The target is plasmid maintenance system killer protein from Pseudomonadota.

Target sequence: MIISFRHAGLQAFFETGSKARIRPDHAARLRRILGVLDGASSIEQVRIPGYDLHKLGGNLAEFWSVKVNGNWRVIFRFDAGEVELVDYLDYH

Starting minibinder sequence: MSRVERILRKVERHGEPSPIVLWMVYERLLAMALAEGDLEGARRALELMRRLKPEYEEAEARRRRAAQ

Every structure described here, and every gain, loss or lack of change in binding, is computed rather than measured.

## Variant 1: positions 3, 7, 21 and 24

The starting design, which serves as the template, receives R3N and I7M in helix 1 and V21R and M24E in helix 2. It has no reliable placement on the target, so the old residues have no assignable contacts. The variant is a poorer predicted binder and is set aside. It cannot be placed reliably either, leaving the decline without a structural explanation.

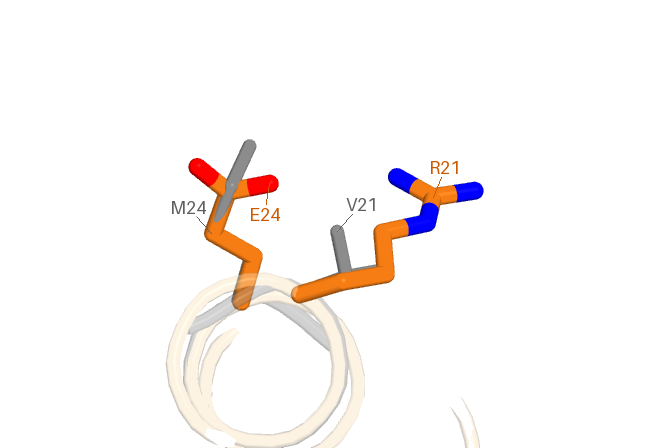
V21R and M24E with the old binder overlaid on the new pose and no target residue near enough to draw; close-ups show old side chains in gray, new ones in orange and target residues in blue. Each close-up shows one of several predicted models, with close polar atoms joined by dashes; the description keeps to bonds found in a majority of the models.

## Variant 2: position 21

The single swap V21L lengthens a hydrophobic side chain in helix 2, where Val21 has no defined partners. The result is a better predicted binder, which becomes the template. Leu21 rests against the target's Phe5 and Phe14. Its extra reach probably lets it cover these aromatic side chains more fully than valine can, giving the binder a hydrophobic anchor.

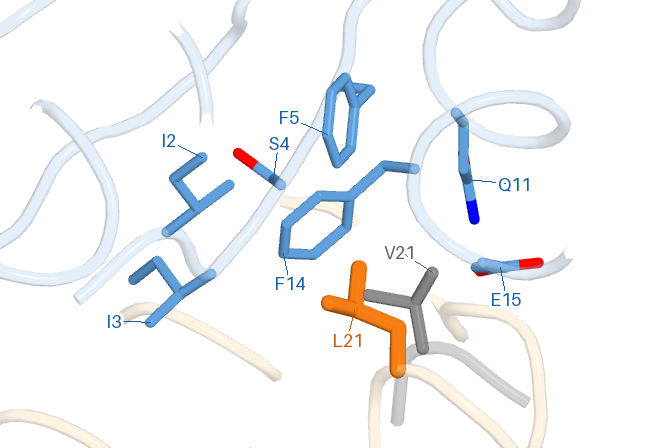
V21L among target residues including Ile3, Phe5, Phe14 and Glu15.

## Variant 3: positions 22 and 32

L22P and M32E replace two helix 2 residues that make no consistent contact with the target. This variant is a better predicted binder, and both swaps carry forward. Neither new residue engages the target, but elsewhere binder Arg3 gains a salt bridge to target Glu82, while binder His14 and Glu16 gain hydrogen bonds to target Ser4 and Gln11, respectively. The effect appears indirect: proline may define the start of the helix, or glutamate may suit an exposed site. The two contributions cannot be separated.

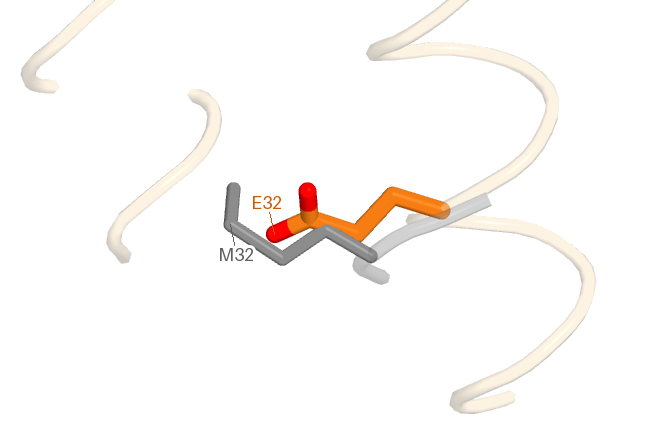
M32E, with no target residue close enough to show.

## Variant 4: positions 7, 23 and 53

I7V in helix 1 is combined with W23F in helix 2 and K53W in helix 3. Binder Ile7 lies against target Glu82, whereas Trp23 and Lys53 have no regular target partner. Predicted binding is essentially unchanged, and the template stays. Val7 keeps the Glu82 contact, binder Lys10 also comes to rest on that residue, and the new aromatic side chains remain off the interface. The largely preserved contacts may account for the neutral result.

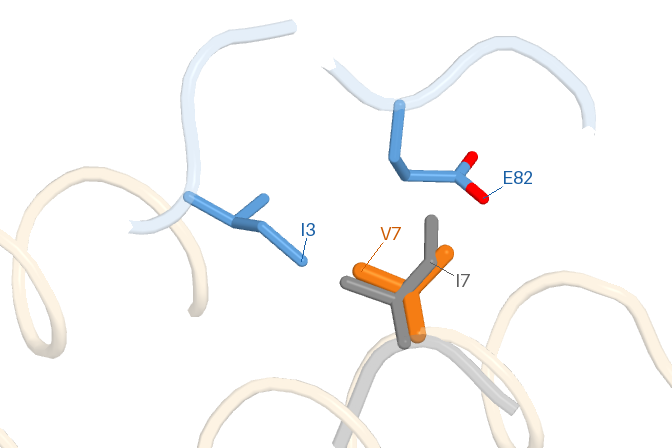
I7V beside target Ile3 and Glu82.

## Variant 5: positions 16, 17 and 55

E16A and P17K alter the loop after helix 1, and E55A alters helix 3. Of the old residues, only Glu16 engages the target, through a hydrogen bond to its Gln11. Together the swaps give a better predicted binder and enter the template. The hydrogen bond is gone and none of the new residues makes a lasting contact, so that bond appears dispensable. The contacts do not explain the gain.

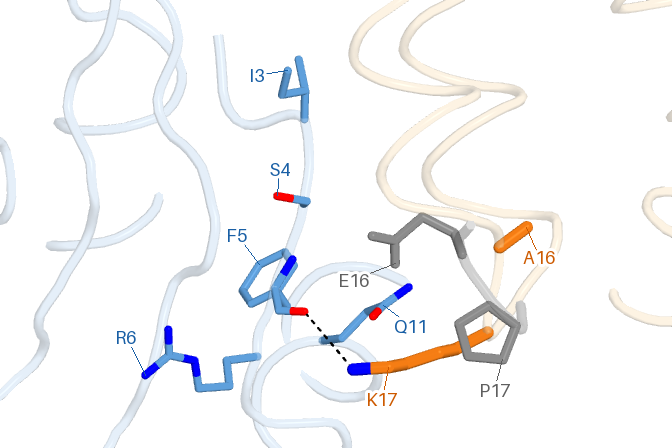
E16A and P17K near target Ile3, Ser4, Phe5, Arg6 and Gln11.

## Variant 6: positions 23 and 60

W23F in helix 2 is paired with E60R in helix 3, neither old residue being a regular part of the interface. The variant is a comparable predicted binder and is not retained. Phe23 stays off the target, Arg60 only grazes target Glu15 and Thr16, and binder Met24 loses its contact with target Phe14. Although arginine complements glutamate in charge, this approach is probably too glancing to add much.

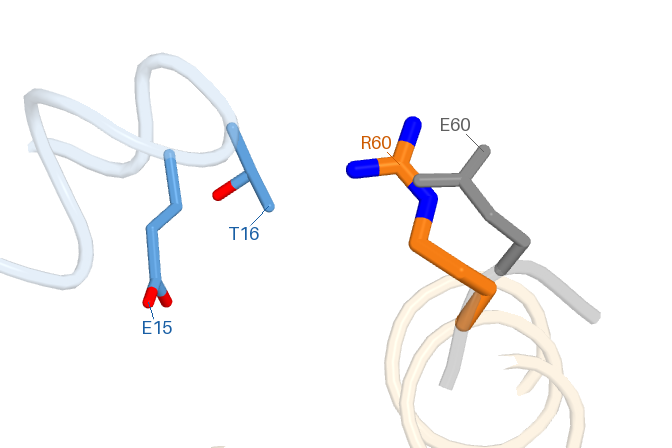
E60R beside target Glu15 and Thr16.

## Variant 7: positions 3, 6 and 28

R3V, R6Q and R28E replace three binder arginines. In helix 1, Arg3 brushes target Glu82 and Arg6 forms a salt bridge with it. In helix 2, Arg28 lies along target Met1, pairs with the charge of target Asp38 and hydrogen-bonds to that residue's backbone. The variant is a much poorer predicted binder, so the template is kept. No dependable bound arrangement emerges. Removing positive charges that face acidic residues, and putting a negative one near Asp38, plausibly destroys the electrostatic match, though no single swap can be blamed.

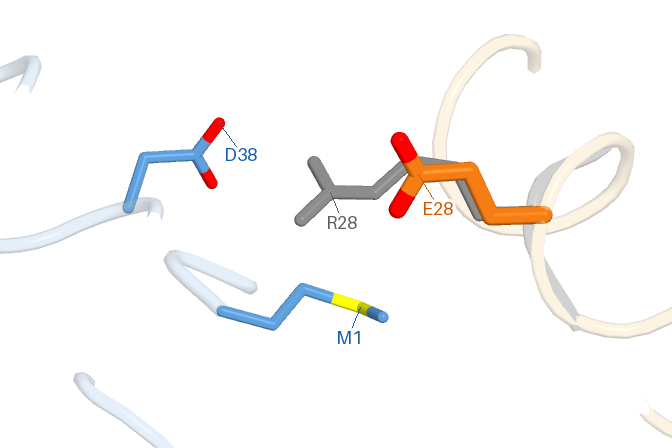
R28E overlaid on the template's pose, with target Met1 and Asp38.

## Variant 8: position 62

R62E reverses a charge in helix 3, where Arg62 has no persistent contact with the target. This is neither a better nor a poorer predicted binder, and the swap is not adopted. Glu62 also finds no partner, suggesting that charge matters little at this site.

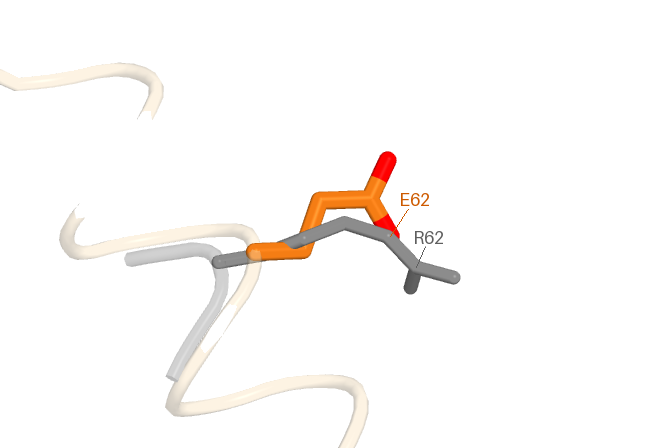
R62E, with no target residue within drawing range.

## Variant 9: position 51

R51E makes the same reversal at Arg51, another helix 3 residue outside the interface. Predicted binding stays about level, leaving the template as it is. Glu51 does not engage the target and is presumably too remote for its charge to have much effect.

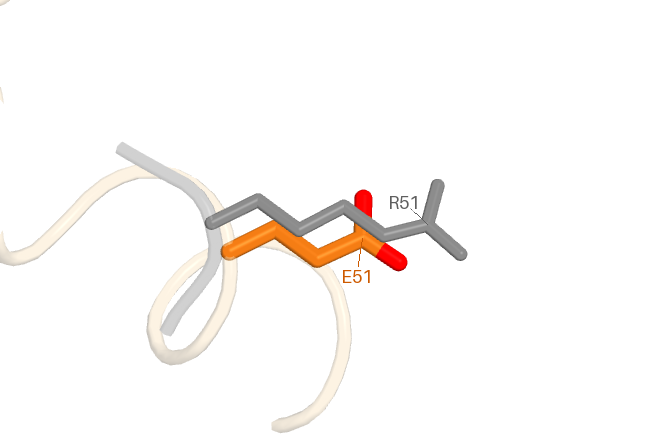
R51E, with no target residue near enough to appear.

## Variant 10: positions 7, 8, 12 and 61

I7V, L8I and E12Q in helix 1 accompany A61R in helix 3. Only Ile7 among the old residues contacts the target, at its Glu82. A better predicted binder results, and all four swaps join the template.

Val7 now meets target Ile3 as well as Glu82, while the other new residues remain outside the interface. Binder His14 trades its hydrogen bond to target Ser4 for one to the backbone of target Phe5, and leaves target Leu85. Helix 1 may be settling differently against the target's N-terminal segment. Because I7V brings no gain in variant 4, the benefit may depend on the accompanying swaps or the changed template.

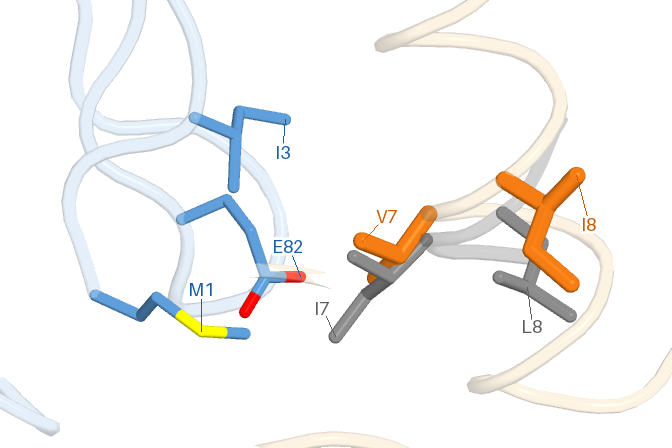
I7V and L8I beside target Met1, Ile3 and Glu82.

## Variant 11: positions 21 and 29

L21K and L29V both fall in helix 2. Leu21 nestles among target Ile3, Ser4, Phe5, Phe14 and Glu15, with a backbone hydrogen bond to Glu15, and Leu29 touches target Met1. The swaps make a far poorer predicted binder and are discarded. The variant has no trustworthy position on the target. Burying a charged lysine among hydrophobic groups is a likely cause, although the shorter Val29 may also fail to reach Met1.

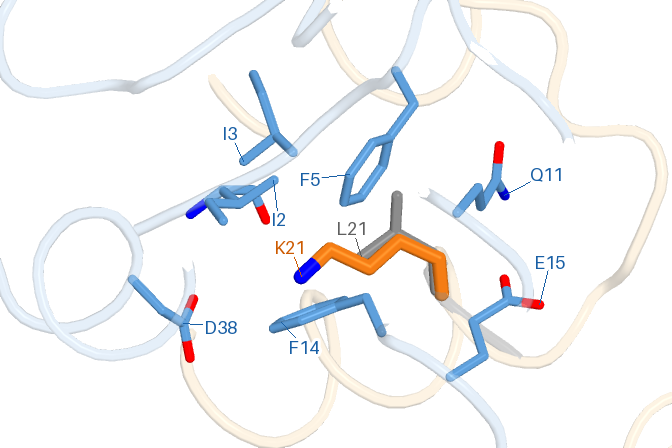
L21K overlaid on the template's pose, with target residues including Ile3, Phe5, Phe14 and Glu15.

## Variant 12: positions 3, 7, 20 and 29

R3N and V7F in helix 1 come with I20A and L29I in helix 2. Binder Arg3 forms a salt bridge with target Glu82, Val7 contacts target Ile3 and Glu82, Ile20 leans on target Glu15, and Leu29 meets target Met1. As a predicted binder this variant is much poorer, and the template stands. Its placement is too uncertain to assign contacts. Lost charge pairing, crowding by Phe7 and weaker packing from Ala20 or Ile29 could each contribute.

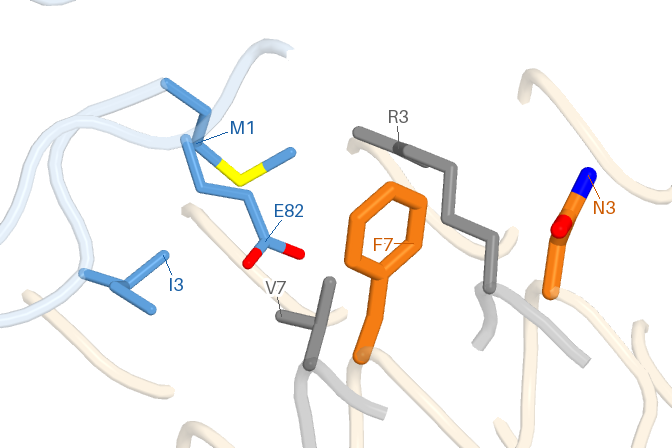
V7F and R3N with target Met1, Ile3 and Glu82.

## Variant 13: positions 7 and 24

V7A shortens the helix 1 residue that contacts target Ile3 and Glu82, and M24Q puts a polar amide where helix 2 meets target Phe14. The pair yields a poorer predicted binder and is not carried forward. Ala7 retains Glu82 but loses Ile3, and Gln24 has no stable partner. Binder His14 gives up its bond to the target's Phe5 backbone, instead hydrogen-bonding to target Glu84 and touching target Leu85. Reduced hydrophobic coverage of Ile3, Phe14 or both probably underlies the decline.

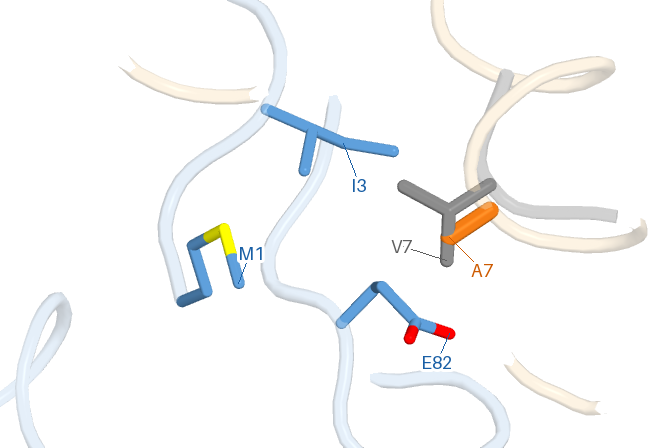
V7A near target Met1, Ile3 and Glu82.

## Variant 14: positions 18 and 28

S18R replaces the loop serine that hydrogen-bonds to target Glu15. R28W replaces the helix 2 arginine that lies on target Met1 and holds target Asp38 by a salt bridge and a hydrogen bond. The outcome is a far poorer predicted binder, and neither swap is kept. Arg18 rests on target Gln11 without the Glu15 bond, while Trp28 keeps Met1 but loses Asp38. Binder His14 also loses its bond to the target's Phe5 backbone. Bulk alone seems unable to substitute for these polar interactions, consistent with the decline when Arg28 is replaced in variant 7.

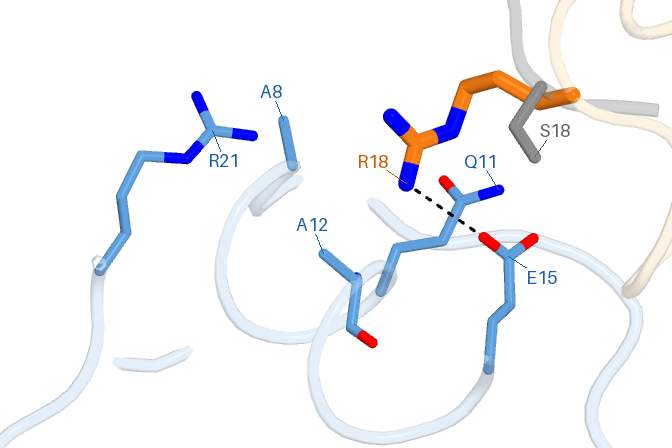
S18R with target Ala8, Gln11, Ala12, Glu15 and Arg21.

## Variant 15: positions 10, 14 and 20

K10L and H14R in helix 1 are joined by I20T in helix 2. Lys10 runs along target Ile3 and Glu84, forms salt bridges with target Asp79 and Glu84, and hydrogen-bonds to the Asp79 backbone. His14 touches target Ser4 and bonds to the target's Phe5 backbone, and Ile20 contacts target Glu15. This combination is a much poorer predicted binder and is dropped. It adopts no well-defined binding mode. Leucine cannot reproduce lysine's charge pairing, which may be important, but the longer Arg14 and the smaller, more polar Thr20 could also be responsible.

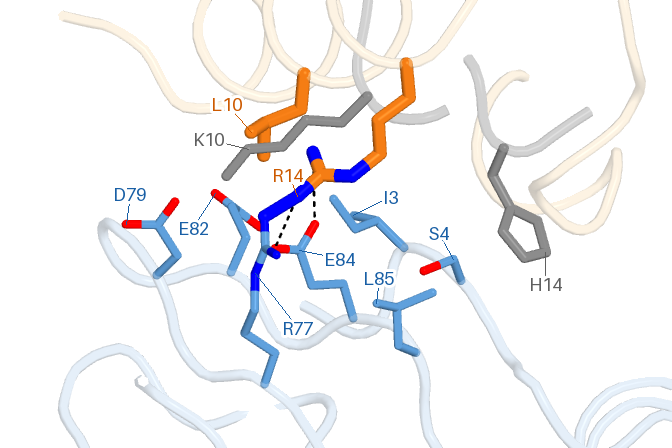
K10L and H14R among target residues including Ile3, Ser4, Asp79 and Glu84.

## Variant 16: positions 7, 8, 11 and 20

V7I and I8L restore two starting residues in helix 1, alongside V11A in the same helix and I20R in helix 2. Val7 contacts target Ile3 and Glu82, Ile8 has no regular partner, Val11 meets target Ile3, and Ile20 lies on target Glu15. The variant proves a far poorer predicted binder, and the template is unchanged.

Ile7 contacts only Glu82, Leu8 stays off the interface, and Ala11 scarcely reaches Ile3. Arg20 lies against target Glu15 and Thr16 without forming a salt bridge. Binder His14 exchanges its bond to the target's Phe5 backbone for one to target Ser4 and touches target Ile3 and Leu85. Looser packing by positions 7 and 11 around Ile3 is a plausible cause, though the swaps are not tested separately.

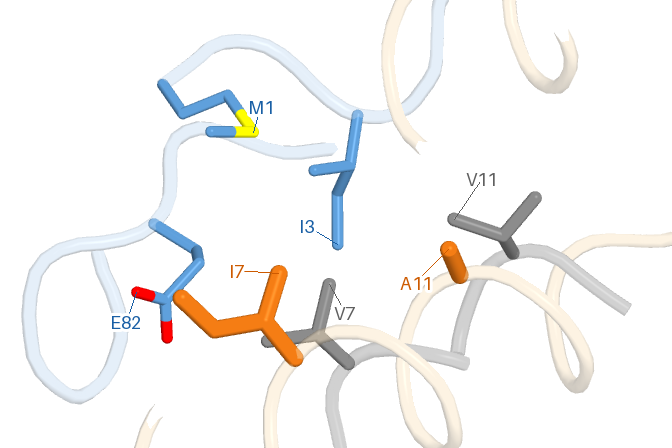
V7I and V11A beside target Met1, Ile3 and Glu82.

## Resulting design

The best design is variant 10, a far better predicted binder than the start, with a confidently modelled interface. It carries I7V, L8I, E12Q, E16A, P17K, V21L, L22P, M32E, E55A and A61R.

Final sequence: MSRVERVIRKVQRHGAKSPILPWMVYERLLAEALAEGDLEGARRALELMRRLKPAYEEAERRRRRAAQ

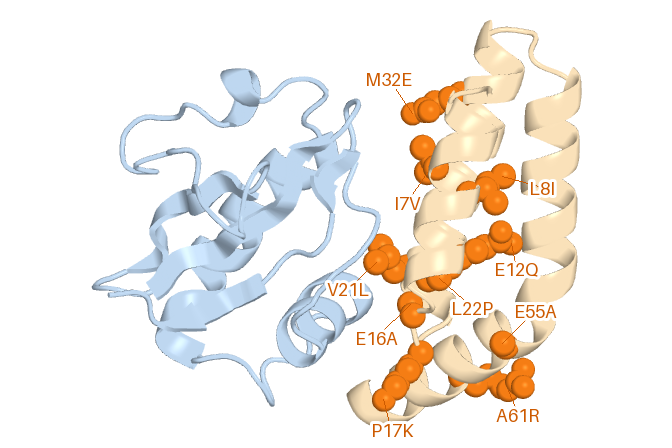
The whole final complex, with the target in pale blue, the binder in pale orange and side chains that differ from the start as orange spheres.

## What the predictions favor

The predictions favor a binder whose first two helices cover the target's hydrophobic Met1, Ile3, Phe5 and Phe14. Leucine at binder position 21 has the most direct support, since V21L improves predicted binding on its own. Around it, medium-sized nonpolar side chains fit: binder Val7 and Val11 on target Ile3, Met24 on target Phe14, Val25 and Leu29 on target Met1, and Ile20 along target Glu15.

At the edges of this patch, the models prefer positive charges facing the target's acidic residues, with binder Arg3 at Glu82, Lys10 at Asp79 and Glu84, and Arg28 at Asp38. Compact hydrogen-bonding side chains complete the fit, namely binder His14 at the target's Phe5 backbone and Ser18 at target Glu15. Helix 3 contributes only Arg63 against target Thr16 and tolerates charge reversal at positions 51 and 62.

The evidence on what to avoid comes from combined swaps, so it is less certain for any one position. The predictions disfavor a charged residue at binder position 21, a polar one at 24, very small or bulky side chains at 7, shrinking position 11, replacing Ile20, putting arginine at 14 or 18, and removing the positive charges that face the target's acidic rim.